Scientist: The target is a DUF952 domain-containing protein from Demequina, possibly just one domain of it: MTILHVTRRTDWEAGRDAGSYELSGRDLTLADEGFIHFSYPHQCAATAARIWPDQPADLVVLVVDEEKARGAGVEVVDEGSTELFPHLYGALLPAWVDDVLPATWVEGAFTW

The starting design is a 94-residue minibinder: QRRRAPNPRTPAGRAAARRQRRYYTRPARILQLRRWLGRVLERIAKVTAAIREVERKGGGSPEAQAELRKLRKRLERYLADLEETMAALRKVLR

Structure prediction before any mutation:
């Protein structure tokens, strides 16, 4: 299953170069949350608009096959109150990232 | 010919939503919400302890005040998550 994580390009590059991406969301670390926030494709645009209302130009979408993380023993759990989102319970390894897509804001809509 | 990655909001995105149907039964929904409630409570406890620790160490410095602002904003978000989770539980237990 494809799961998506929206982050700043520089934050992804730092995690990639370190061999481990350990942020969870805007101004949040894996250590803070205990998991990394992901979205399914149909959830991504609304989530990005909520978290990034200032619509920065430097966002990327990390495209991850959740089976690669599960194959390495890292849990992916659908959680939430009303809407369920996939949460990755561990660091994201760069090898699990199939693609890094530049994102844009088109008339207020997050597009990737 | 230029090839672009497909927009994930397509039929594949809808297929992902359909897979979440495992939570549509009342017992599975209750179990999921109770587990999520535990996660939210754990985060509230952790951030509250972090706030207390910054205050205990003399939280008057500009650095400490900046940290307290971040932690209090995070606590506010988690308290909203708690309220939302409790509302969902009340609805399903009705």
């Amino acid at each position: 299953m494809t799961i998506l994580h929206v982050t700043r390009r520089t934050d992804w590059e730092a995690g990639r170069d370190a061999g481990s991406y350990e942020l969870s969301g805007r101004d949040l670390t894996l250590a803070d949350e205990g998991f990394i926030h992901f979205s399914y494709p149909h959830q991504c645009a609304a989530t990005a608009a909520r978290i990034w209302p200032d619509q920065p130009a430097d966002l990327v979408v990390l495209v991850v096959d959740e089976e690669k993380a599960r194959g390495a023993g890292v849990e992916v759990v659908d959680e939430g109150s009303t809407e369920l989102f996939p949460h990755l319970y561990g660091a994201l390894l760069p090898a699990w990232v199939d693609d890094v897509l530049p994102a844009t804001w088109v008339e207020g809509a997050f597009t990737w | 010919q230029r090839r672009r990655a497909p927009n994930p909001r397509t039929p594949a995105g809808r297929a992902a939503a359909r897979r979440q149907r495992r939570y549509y039964t009342r017992p599975a929904r209750i179990l999921q919400l109770r587990r999520w409630l535990g996660r939210v409570l754990e985060r509230i406890a952790k951030v509250t302890a972090a706030i207390r620790e910054v205050e205990r160490k003399g939280g008057g410095s500009p650095e400490a005040q900046a940290e307290l602002r971040k932690l209090r904003k995070r606590l506010e978000r988690y308290l909203a998550d708690l309220e939302e989770t409790m509302a969902a539980l009340r609805k399903v237990l009705r």

Where does it sit?

Colleague: Mostly against target loops. Binder helix 1 meets the target's M1, Y40 and L84, helix 2 runs from the target's E79 to S81 stretch toward E33, and helix 3 faces the target's acidic D32 and E33. Nothing here is measured: all structures and outcomes are computed. Each trial builds on the best design so far, the template.

Scientist: For the A17S and A88L variant, which way does binding move?

Colleague: Neither way, by prediction, so the template stays. In helix 1, serine 17 loses a glancing contact with target H42. In helix 3, the larger leucine 88 rests against target S81. Binder E84 gains hydrogen bonds to target T82 while binder L33 leaves target S81, so gains and losses may cancel.

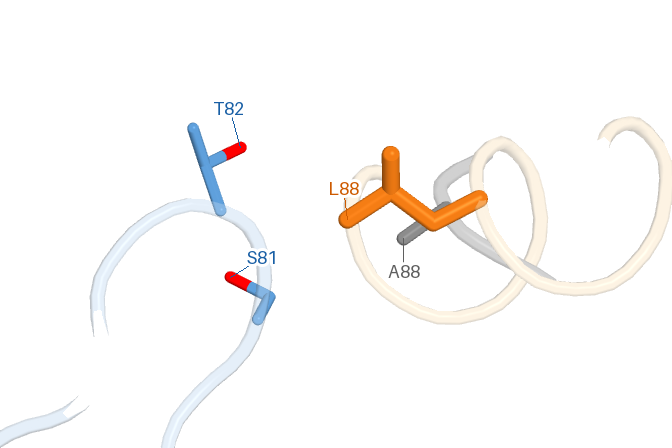
A88L beside target S81 and T82, with the old side chain gray, the new one orange and target residues blue. Only one of the repeated predictions is pictured each time, with dashes for its possible hydrogen bonds; a bond that most other predictions lack is treated as absent in the text.

Scientist: Is the binder improved by R9A, R29Q and E84D?

Colleague: It appears not; predicted binding is about the same, and none is kept. Loop position 9 has no lasting contact either way. Glutamine 29 in helix 2 loses arginine's hydrogen bond to the target's S81 backbone, and the shorter aspartate 84 in helix 3 loses its own bond to that serine. Both bonds seem dispensable.

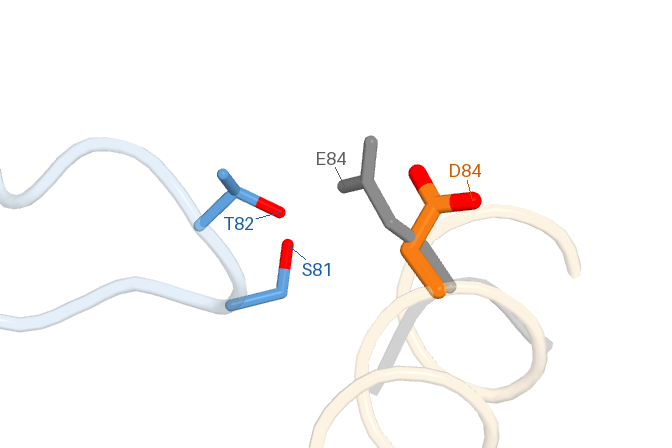
E84D beside target S81 and T82.

Scientist: Are W36I and Y78R harmful or helpful?

Colleague: Very harmful, the predictions say, so both are dropped. Binder W36 in helix 2 lies against target F35, E79, G80, S81 and H87, while binder Y78 in helix 3 hydrogen-bonds to target E33. The variant cannot be placed reliably, so its contacts are unknown. Isoleucine probably cannot cover the surface that a broad indole ring does, though either substitution could be responsible.

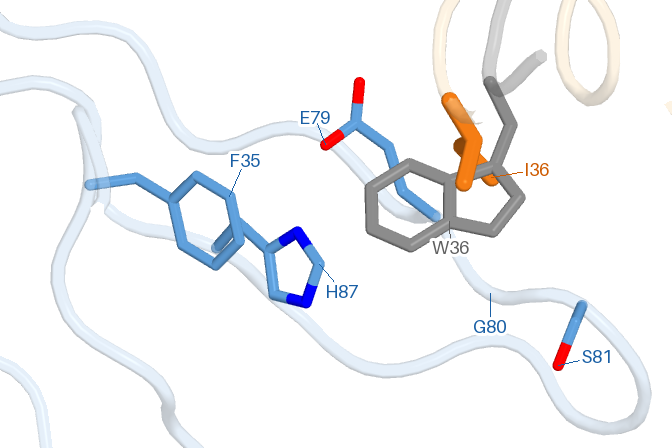
W36I with target F35, E79, G80, S81 and H87.

Scientist: Does the binder bind better with R19H, R43E and K46Y?

Colleague: No, it is predicted to be far worse, and the template stands. Position 19 in helix 1 leaves target M1. In helix 2, position 43 loses its salt bridge to target E33, and position 46 its hydrogen bond to the target's A31 backbone. The binder shifts, and its Q20 comes off target L84. Placing an acid opposite an acid plausibly contributes.

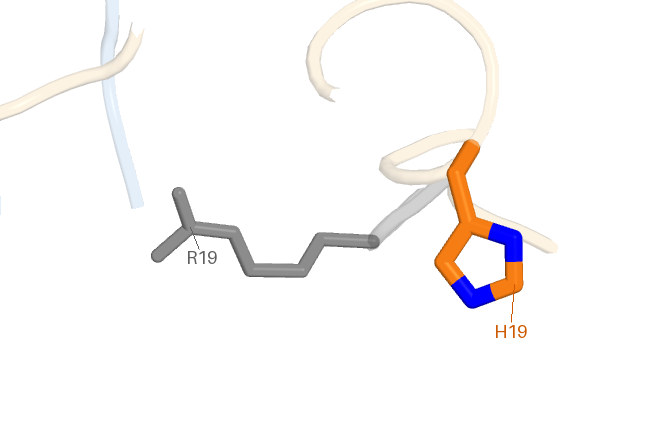
R19H, with the old binder laid onto the new pose and no target residue close enough to draw.

Scientist: Is binding better after A12E, A16V and R52A, or not?

Colleague: Better, yes, as modelled, and this becomes the template. In helix 1, valine 16 keeps alanine's contact with target Y40 and also reaches target M1, which glutamate 12 now grazes. Position 52 in helix 2 stays out of contact. Binder P6 also meets target H42, and binder Q20 hydrogen-bonds to target D78. Fuller packing along helix 1 may explain the gain, but no substitution is isolated.

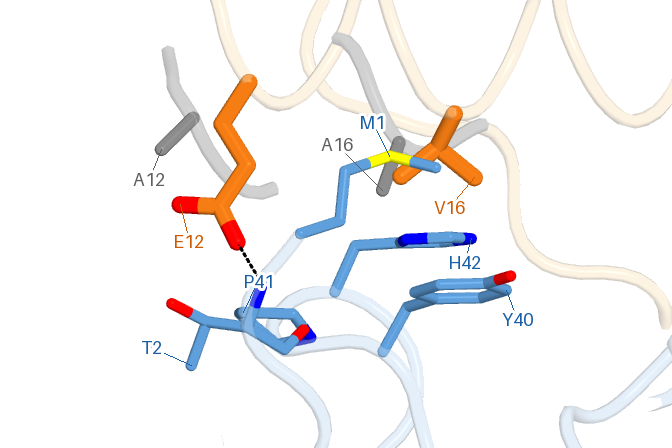
A16V and A12E with target M1, T2, Y40, P41 and H42.

Scientist: Is the G13Y and L31A variant worse at binding than the template?

Colleague: No, it is predicted to be better, and both carry forward. Tyrosine 13 in helix 1 sets a ring against target H42, where glycine offers no side chain. Neighbouring binder E12 now nestles against target P41 and hydrogen-bonds to H42 and its backbone, although binder Q20 loses its bond to target D78. Position 31 in helix 2 has no stable contact before or after. The gain may come from this cluster around the histidine, but belongs to the pair.

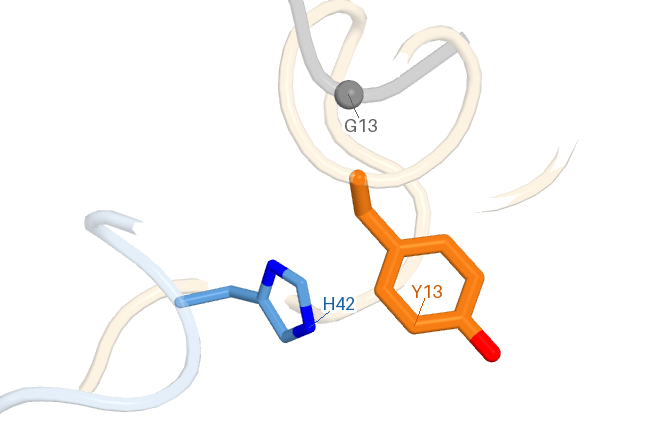
G13Y beside target H42.

Scientist: With R3L and V16T, in which direction does binding go?

Colleague: Downward: predicted binding deteriorates, so neither is kept. Loop residue 3 trades target T111 for W112, adding a hydrogen bond between backbones. Threonine 16 touches target Y40 and H42 as valine does, yet binder E12 loses its hold on H42. Replacing a methyl with a hydroxyl may unsettle that patch, or the rearranged loop may.

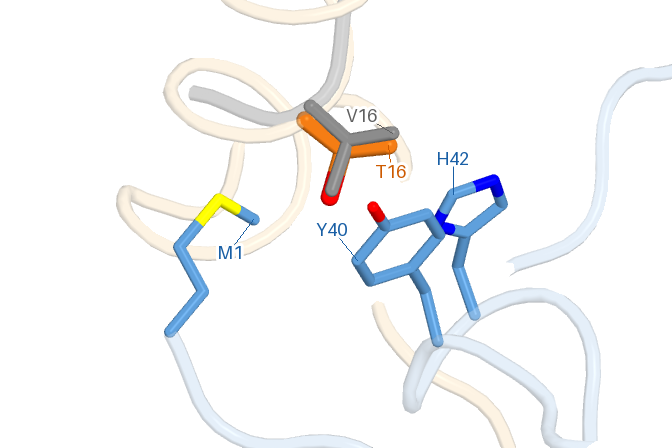
V16T with target M1, Y40 and H42.

Scientist: Is the binder improved by R3L and V16T together with E76R?

Colleague: It appears not; computed binding worsens, and the template stays. Position 76 in helix 3 is out of contact with either charge, and leucine 3 now finds no steady partner. Threonine 16 keeps valine's contacts, but binder E12 again lets go of target H42, making that loss a likely shared cause.

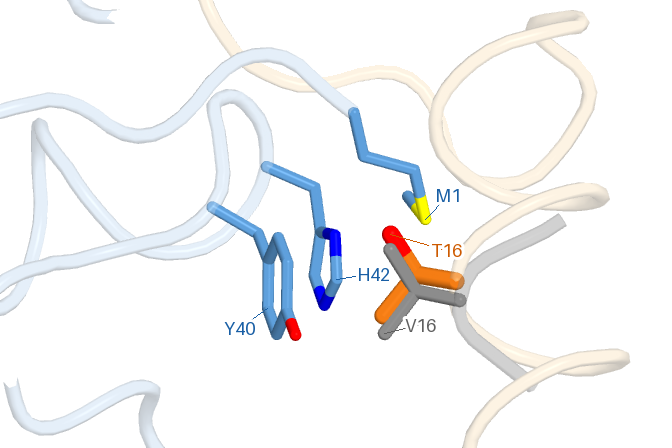
V16T near target M1, Y40 and H42.

Scientist: Are E84D and M86L harmful or helpful?

Colleague: Neither, by prediction, so they are left behind. Both sit in helix 3. Residue 84 only brushes target S81 in this template, as does its replacement, and residue 86 makes no lasting contact, so there seems little to lose.

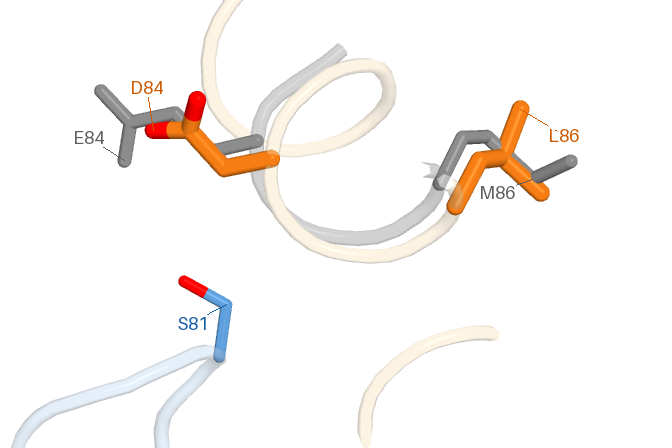
E84D and M86L with target S81.

Scientist: Does the binder bind better with R19K, R29Y and L33A?

Colleague: No, far worse in the model, and all are dropped. Binder R19 touches target M1, hydrogen-bonds to Y40 and forms a salt bridge with E66, despite the target's positive R70 nearby. Lysine keeps none of this, suggesting that charge alone cannot replace arginine's reach and branched tip. In helix 2, tyrosine 29 retains the bond to the target's S81 backbone, while alanine 33 loses contact with that serine. The binder also repositions, breaking its E12 bonds to target H42, so the cause may be shared.

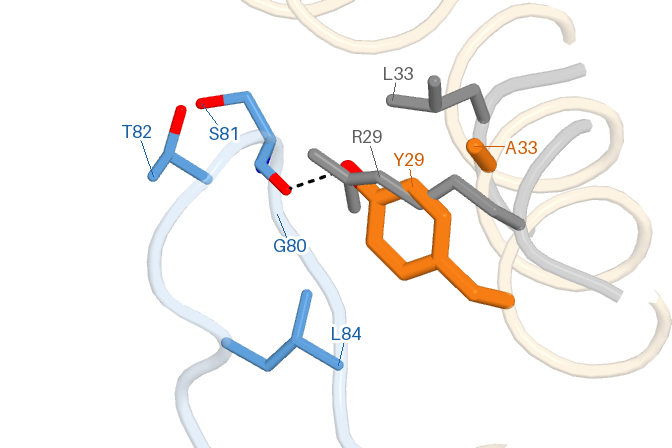
R29Y and L33A with target G80, S81, T82 and L84.

Scientist: Is binding better after R74E and Y78F, or not?

Colleague: It's predicted to be much worse, so the template holds. Binder R74 in helix 3 lies along target L28 and pairs with D32; glutamate instead puts negative charge beside that acid. Phenylalanine 78 lacks the hydroxyl that bonds to target E33. The binder moves, and its K46 loses the target's A31 backbone. Both substitutions plausibly deprive this acidic patch of hydrogen-bond donors.

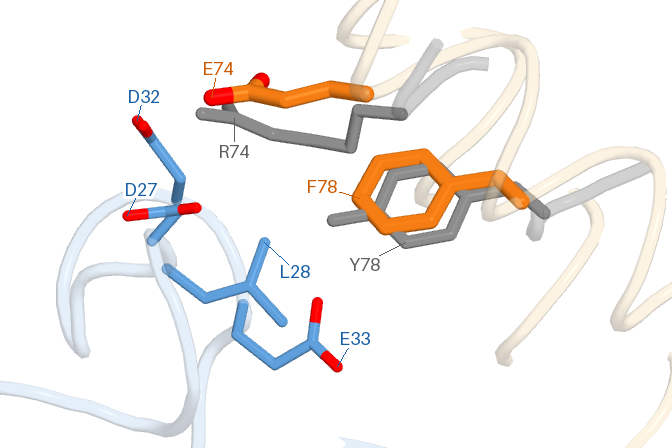
R74E and Y78F with target D27, L28, D32 and E33.

Scientist: Is the R3Y, E12R and E84F variant worse than the template?

Colleague: Yes, its computed binding is far worse, and it is discarded. Arginine 12 merely skims target P41, losing glutamate's bonds to H42, perhaps because it cannot act as their acceptor. Tyrosine 3 moves from target T111 to W112, and phenylalanine 84 still only grazes target S81. The binder's placement changes too, so position 12 is a suspect rather than a proven cause.

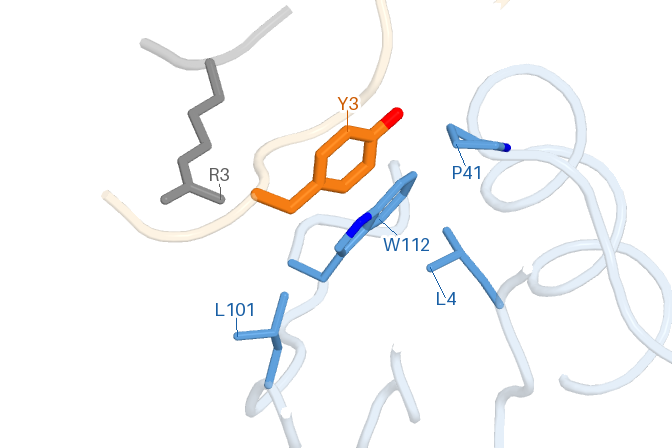
R3Y, with the old binder laid onto the new pose, near target L4, P41, L101 and W112.

Scientist: For R34Q, Q65K and E84D, what is the direction of any change?

Colleague: There is essentially no predicted change, and the template stays. Position 34 in helix 2 and position 65 in helix 3 never settle against the target, and residue 84 remains marginal beside target S81.

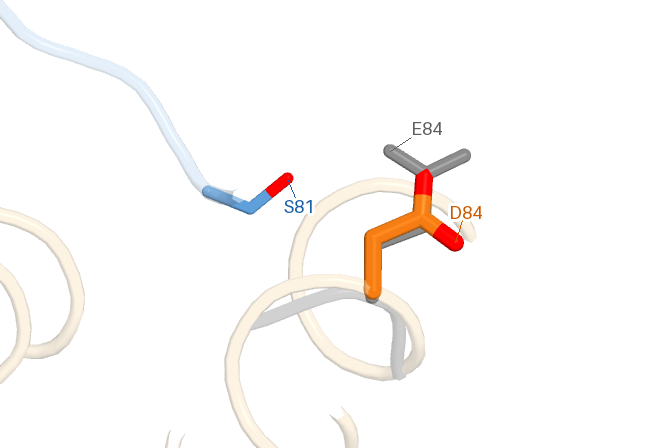
E84D beside target S81.

Scientist: Is the binder improved by E12F, R29L and R74K?

Colleague: It appears not; modelled binding worsens, and none is kept. Phenylalanine 12 spreads over target M1, T2, Y40 and P41 but forfeits the hydrogen bonds to H42. Lysine 74 preserves the salt bridge to target D32. Leucine 29 loses the bond to target S81, a loss tolerated with glutamine. That points tentatively to position 12, where broader packing may not repay lost polar bonds.

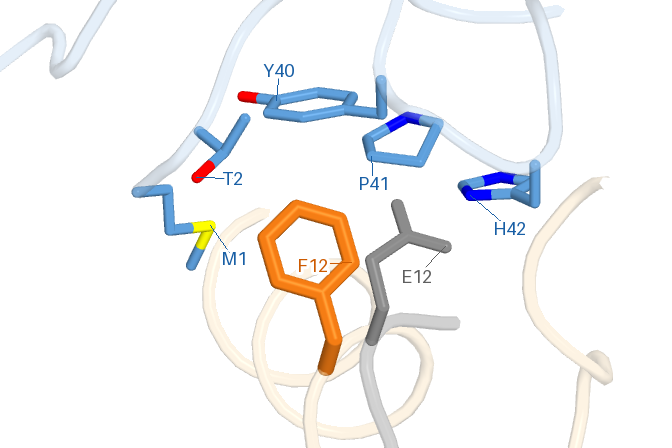
E12F with target M1, T2, Y40, P41 and H42.

Scientist: Are D81E and E84D harmful or helpful?

Colleague: Neither, as computed, so the template remains. The longer glutamate at binder position 81 in helix 3 gains a hydrogen bond to target S81, but binder A88 loses contact with that serine and residue 84 stays peripheral. Exchanging contacts here again seems to matter little.

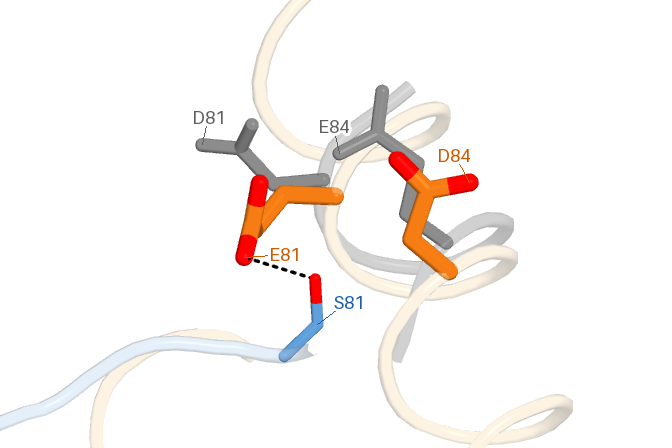
D81E and E84D beside target S81.

Scientist: Does the binder bind better with V16I, K46R and R77W?

Colleague: No, worse by prediction, and they are dropped. Isoleucine 16 adds contact with target M1. Arginine 46 bonds to the target backbone at D32 and E33 instead of A31, and tryptophan 77 in helix 3 leans on target R50 instead of grazing L28. Yet binder E12 loses target H42, as in the threonine 16 variants, which may outweigh the new contacts.

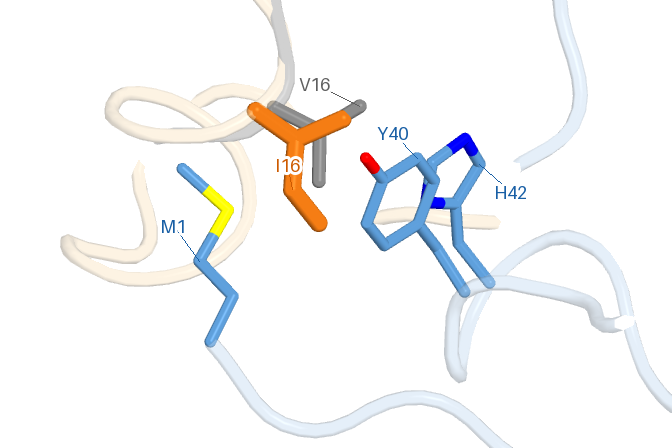
V16I with target M1, Y40 and H42.

Scientist: Which design is best overall?

Colleague: The one carrying A12E, G13Y, A16V, L31A and R52A, with a confidently modelled interface and better predicted binding than the start: QRRRAPNPRTPEYRAVARRQRRYYTRPARIAQLRRWLGRVLERIAKVTAAIAEVERKGGGSPEAQAELRKLRKRLERYLADLEETMAALRKVLR

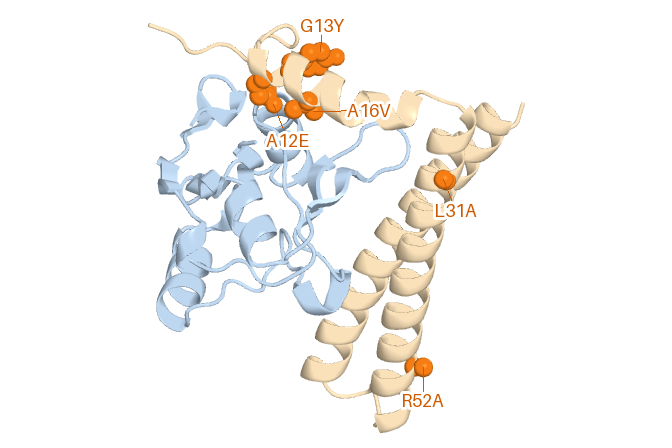
The whole final complex, with the target pale blue, the binder pale orange and side chains that differ from the start as orange spheres.

Scientist: So what does this target want from a binder?

Colleague: The substitutions come in groups, so single-position preferences are inferences. On binder helix 1, the predictions favor glutamate at 12, tyrosine at 13 and a compact, nonpolar valine at 16 around target Y40 to H42, plus arginine at 19 reaching target Y40 and E66. On helix 2, they favor a broad tryptophan at 36 against target F35 and H87. Facing target A31, D32 and E33, they favor positive side chains at binder 43, 46 and 74, and a tyrosine hydroxyl at 78.

They disfavor acids opposite that acidic patch and changes that pull binder E12 off target H42, even when packing grows elsewhere. Contacts from binder 81, 84 and 88 to target S81 appear free to vary, with little predicted gain or cost.